Researcher: A lone histidine sits among the strands, loops and helices of this site on a bacterial CarD family transcriptional regulator.

The target is: MFNIGDVAVYPAHGVGVIEAVENKVIGGEERTFYVMRILENNMTVLVPKDSAERVGLRQVISREEAQEVYRILSEKEVSINHQTWNRRYREYMEKIKSGSIFEVARVYRDLHLVRQSKPLSYGERKLFDTARSLLVRELSLAEGLKEEEVEEKIRKALS

The starting minibinder, 63 residues long, is: RKIKMKDGDIFLVRLAIYPFDAEEYKLIRQDGQFKAQNKDGGDWKLKEEFLEKTEVKVLEKLR

A model of the two together, with the target as the first chain:
Amino acid sequence: MFNIGDVAVYPAHGVGVIEAVENKVIGGEERTFYVMRILENNMTVLVPKDSAERVGLRQVISREEAQEVYRILSEKEVSINHQTWNRRYREYMEKIKSGSIFEVARVYRDLHLVRQSKPLSYGERKLFDTARSLLVRELSLAEGLKEEEVEEKIRKALS
Amino acid sequence: RKIKMKDGDIFLVRLAIYPFDAEEYKLIRQDGQFKAQNKDGGDWKLKEEFLEKTEVKVLEKLR
Repeated sequence: MFNIGDVAVYPAHGVGVIEAVENKVIGGEERTFYVMRILENNMTVLVPKDSAERVGLRQVISREEAQEVYRILSEKEVSINHQTWNRRYREYMEKIKSGSIFEVARVYRDLHLVRQSKPLSYGERKLFDTARSLLVRELSLAEGLKEEEVEEKIRKALS
Repeated sequence: RKIKMKDGDIFLVRLAIYPFDAEEYKLIRQDGQFKAQNKDGGDWKLKEEFLEKTEVKVLEKLR
């Protein structure tokens, strides 16, 4: 349950703010919607309150969960499959769309490793930048740190 | 490029909402406002200016 002014996380699009709670009559039934502004793109999404969990709307992760994110980023024994490029790309997209910050961290870690060997393709670059933005914004809120500080912690975890 | 929709129209379209490439949405005009819906369940409020600047490929008029 969210109140006006609350920060929440929308799958794949990241951190947003609940700016309003609106009631609408649809098909003779009153339905309640969260009016959420996504910070990254400044766009507004309406989320039905009764299906918010199914949509994947959630609270910002805890400090303990943030520690797990850094642990995932620092894993060095990572197996990157020999799957075709299109199949691996789709897998990464699905992980980002899952709404799990831990899966986003795995995508970012994997792409960081790939980048060490060769330049990322356009699609890989977009996923890489998206994953970084999702991590930085949410970790900043979870830890009460500036985004620049979080970026440094991520860099250290990956090194 | 302007999309010609009247109140109550529903089009099946492909359009991009950051950070993703173009995907299928139901584009709805209601009460003078534009909304885009997909399988995720959220309704994106779209300004007319956004639709003018974004490539919108109309696949089908549903209503």

Modeller: None of these binders has been made or assayed; structures and outcomes alike are computed.

Researcher: The first candidate has the loop mutations P19G and D21E. P19 rests against target T130, and D21 forms a salt bridge with target K126. What happens?

Modeller: The pair is expected to reduce affinity, so the start remains the working design. The candidate cannot be placed reliably on the target, so contacts offer no explanation.

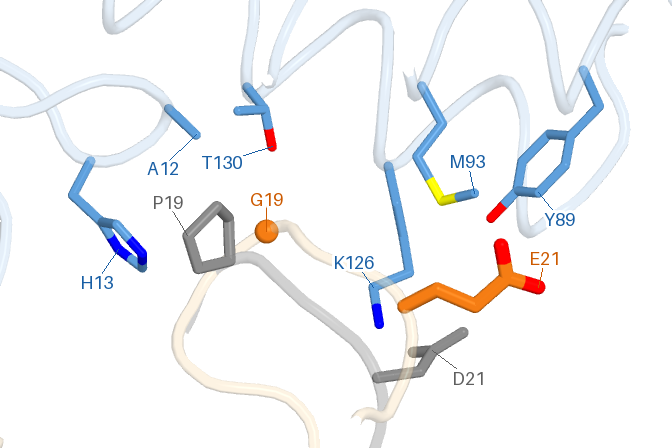
P19G and D21E near target K126 and T130, with old side chains gray, new ones orange and target residues blue. Dashes in these pictures mark polar contacts in a single prediction; the text counts only contacts that most of the models share.

Researcher: And D43I, in strand 4? The aspartate's backbone hydrogen-bonds to that of target L46.

Modeller: This is expected to enhance affinity greatly, and it becomes the working design. Isoleucine keeps the backbone bond and packs against target I26 and F33, a hydrophobic patch that probably suits it better than a charged aspartate.

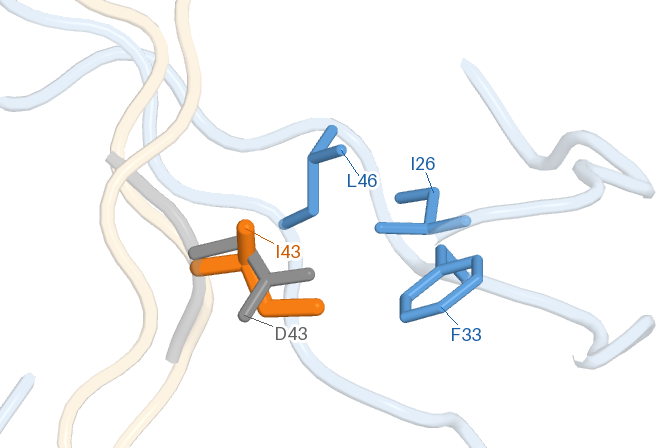
D43I beside target I26, F33 and L46.

Researcher: What about Q30M with D40F? Q30 hydrogen-bonds to the backbone of target V25 and G27, while loop residue D40 grazes target V55.

Modeller: Predicted affinity falls sharply, so neither is kept. F40 meets target R54 and V55, but M30 finds no lasting contact. Losing glutamine's hydrogen bonds is a plausible cause, though neither mutation is isolated.

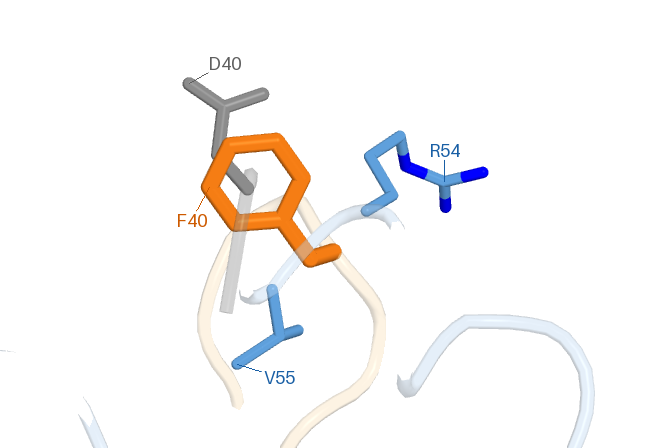
D40F beside target R54 and V55.

Researcher: What does I43V do to the residue lying against target I26 and F33?

Modeller: Expected affinity hardly moves, and I43 stays. Valine touches target I26 and L46 and keeps the backbone bond, so reaching F33 seems dispensable.

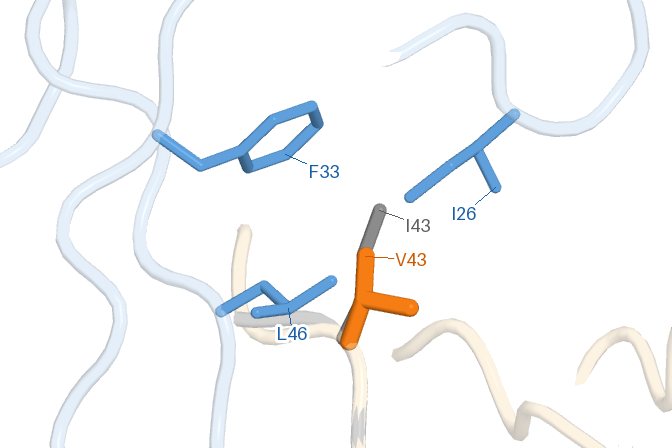
I43V beside target I26, F33 and L46.

Researcher: How about W44F and K45V, along strand 4? W44 contacts target Y10, H13, I38, M43 and V45. K45 pairs with the backbone of target T44 and leans on T44 and L46.

Modeller: Together they are expected to enhance affinity, and both carry forward. Those contacts persist, except with target I38. A smaller ring may fit more easily, or valine may favor the strand conformation; the credit cannot be divided.

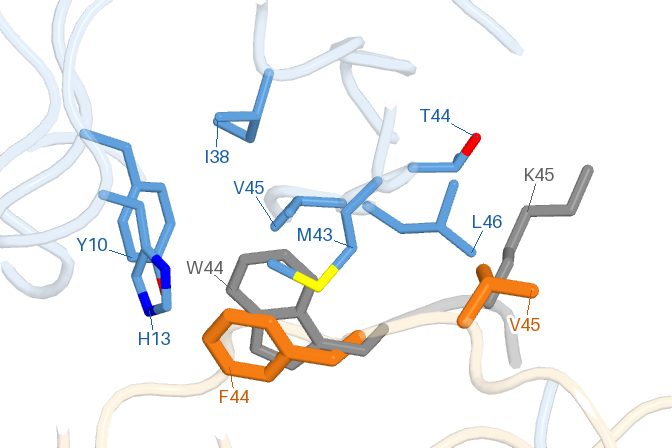
W44F and K45V near target Y10, H13, T44 and L46.

Researcher: And K35Y with G42V? K35, in strand 3, lies against target I26 and L46; G42 only brushes target Y10, L46, P48 and V55.

Modeller: Predicted affinity rises, and both join the working design. Y35 keeps lysine's partners, V42 packs against target Y10 and V55, and binder I28 now meets target I26 and G27. Either mutation may help by covering more nonpolar surface.

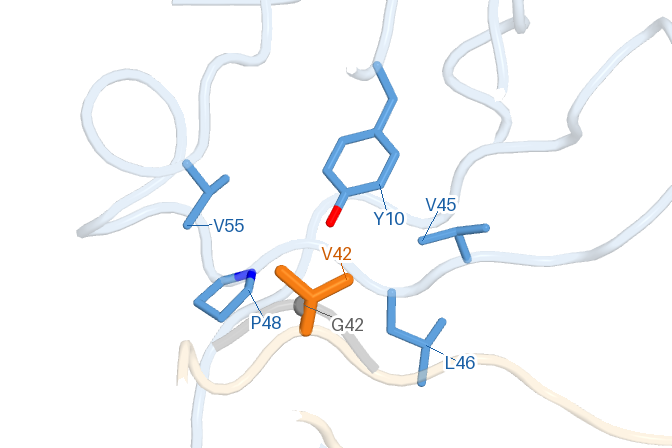
G42V near target Y10 and V55.

Researcher: What of P19L? The proline now touches target A12 and T130, and its backbone hydrogen-bonds to target K126.

Modeller: Affinity is expected to hold steady, so proline stays. Leucine lies against target M93, K126 and T130 while neighboring binder contacts shift, suggesting an adaptable loop.

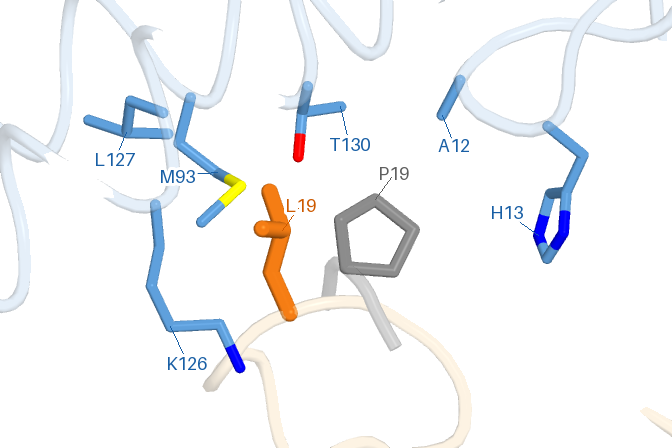
P19L near target M93, K126 and T130.

Researcher: The next candidate combines Q37R and V45S. Q37 skims target E29, while binder V45 contacts target T44 and L46. Does anything change?

Modeller: Modelled affinity is about the same, and neither is adopted. R37 forms a salt bridge with target E29 and hydrogen-bonds to target I26's backbone. S45 keeps the backbone pairing with target T44 but loses L46. The gains and loss may cancel, or each may matter little.

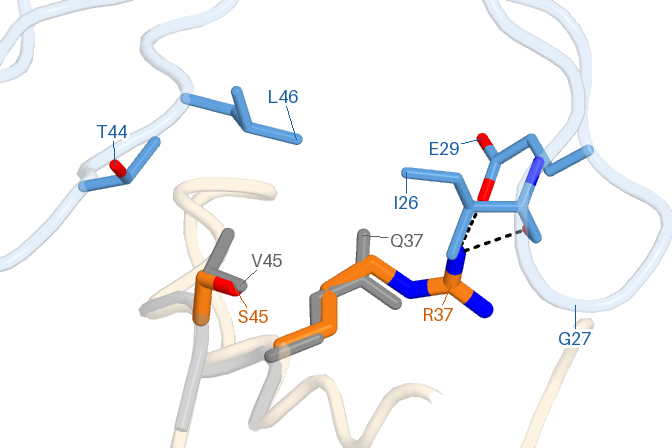
V45S and Q37R near target I26, E29, T44 and L46.

Researcher: What about I17Q and V42I? Loop residue I17 rests on target M43, and V42 on target Y10 and V55.

Modeller: These are expected to reduce affinity, so both are dropped. Q17 has no stable partner, while I42 adds target V47. Lost hydrophobic contact at 17 or crowding at 42 could be responsible.

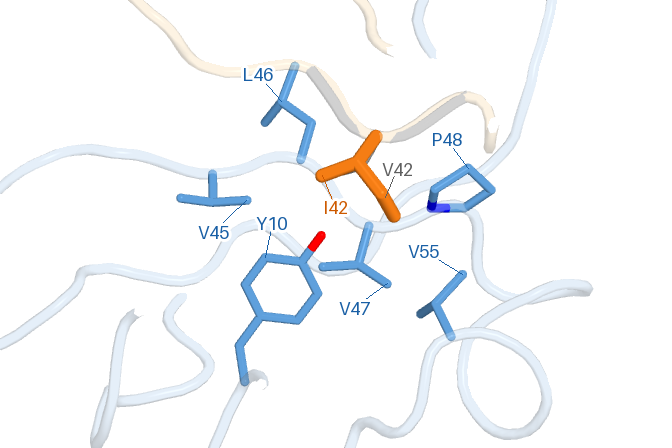
V42I near target Y10, V47 and V55.

Researcher: And D21L? Besides its salt bridge to target K126, the aspartate now touches and hydrogen-bonds to target Y89.

Modeller: No real change in affinity is predicted, and D21 remains. Leucine settles against target M93, perhaps compensating for the lost polar interactions.

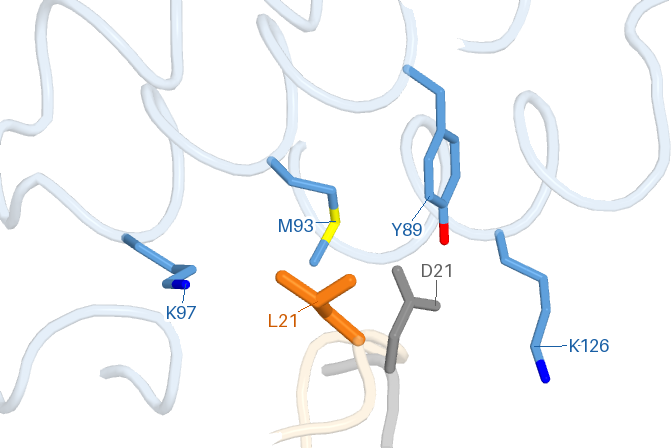
D21L near target Y89, M93 and K126.

Researcher: What if D21L comes with I28Y? D21 has those same partners, and I28, in strand 2, lies against target I26 and G27.

Modeller: That combination is expected to reduce affinity and is set aside. L21 contacts target M93 and K97, and Y28 keeps isoleucine's partners. Since D21L alone is neutral, tyrosine is the likely liability, though its contacts do not show why.

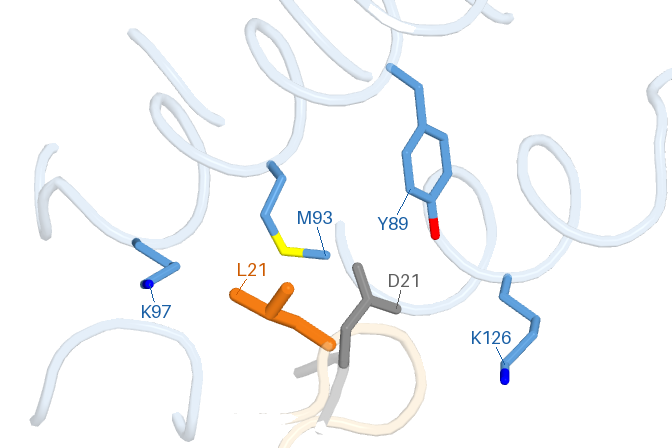
D21L near target Y89, M93, K97 and K126.

Researcher: How does F20Y fare? This loop phenylalanine touches target A12, H13 and K97.

Modeller: It leaves expected affinity essentially unchanged, so F20 stays. Tyrosine keeps those contacts and hydrogen-bonds to target P11's backbone, which may only repay the cost of taking its hydroxyl out of water.

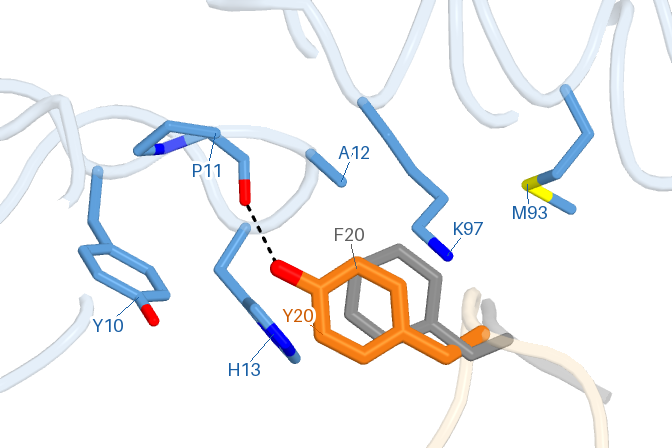
F20Y near target P11, A12, H13 and K97.

Researcher: And Y18T with P19T? Y18 leans on target K126 and hydrogen-bonds to target T130; P19 contacts both, plus target A12.

Modeller: Predicted affinity is similar, and the working design stands. T18 hydrogen-bonds to target H13, T19 meets target M93, and binder F20 shifts to target K126. The loop apparently has comparable alternative arrangements.

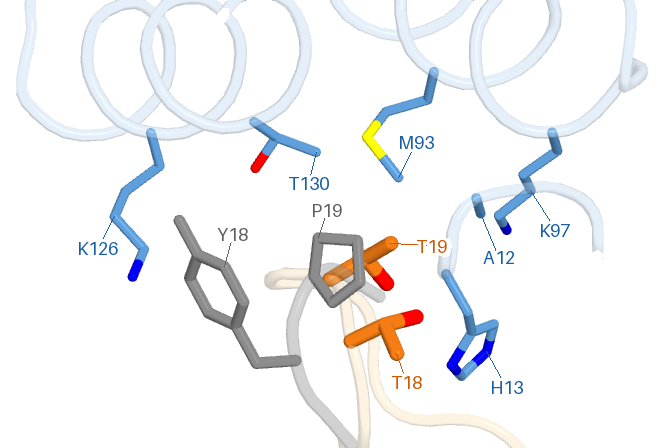
P19T and Y18T near target H13, M93, K126 and T130.

Researcher: What about Y18W and I43L? Y18 contacts target K126 and T130, while I43 sits against target I26, F33 and L46.

Modeller: The pair is expected to leave affinity level, so neither carries forward. W18 moves to target H13 and E40. L43 preserves isoleucine's contacts, suggesting that hydrophobic character matters more there than exact shape.

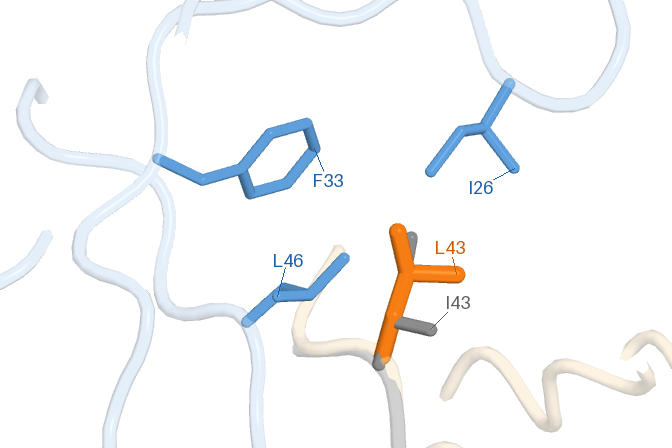
I43L beside target I26, F33 and L46.

Researcher: Suppose that same tyrosine changes through Y18N, alongside D40Y, where the aspartate now rests on target V55?

Modeller: Little difference in affinity is expected, and neither is retained. N18 only grazes target H13 and K97, while Y40 stays on target V55. Binder F20 shifts to target I96, L127 and T130, possibly compensating.

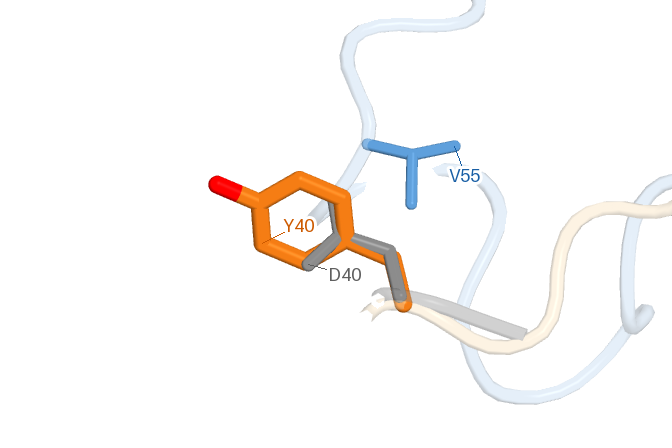
D40Y beside target V55.

Researcher: And Y18W with F44M? Y18 contacts target K126 and T130; F44 touches target Y10, H13, M43 and V45.

Modeller: Computed affinity stays about even, leaving the working design in place. W18 again meets target H13 and E40, while M44 keeps only target M43 and V45. An aromatic ring at 44 may therefore be optional.

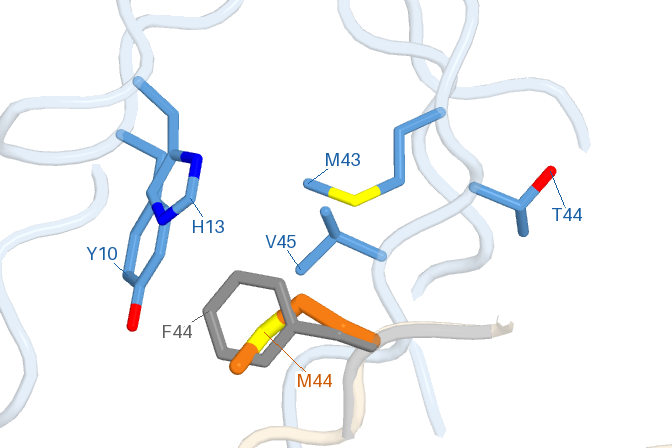
F44M near target Y10, H13, M43 and V45.

Researcher: Which candidate ranks best overall?

Modeller: The one carrying K35Y, G42V, D43I, W44F and K45V, which together are expected to enhance affinity greatly over the start.

Its sequence is: RKIKMKDGDIFLVRLAIYPFDAEEYKLIRQDGQFYAQNKDGVIFVLKEEFLEKTEVKVLEKLR

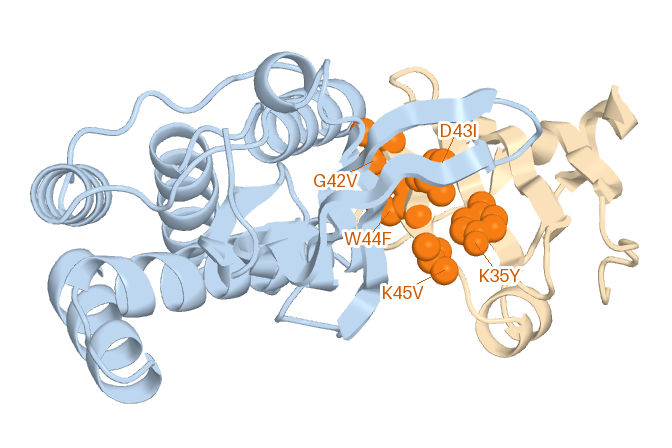
The final complex, target pale blue and binder pale orange, with side chains that differ from the start as orange spheres.

Researcher: What does this target want from a binder?

Modeller: The predictions favor a strand that pairs with the backbone of target T44 and L46 and carries hydrophobic side chains. The clearest preference is at binder position 43, facing target I26, where isoleucine, valine or leucine serves. Phenylalanine at binder 44 with valine at 45 is favored as a pair, as is tyrosine at 35 with valine at 42.

Avoid aspartate at binder 43 and probably tyrosine at 28. Keeping binder Q30 for hydrogen bonding and I17 for hydrophobic contact looks prudent, though that evidence comes from paired mutations. The binder loop from 18 to 21 tolerates many substitutions without predicted gain, but P19G with D21E is disfavored.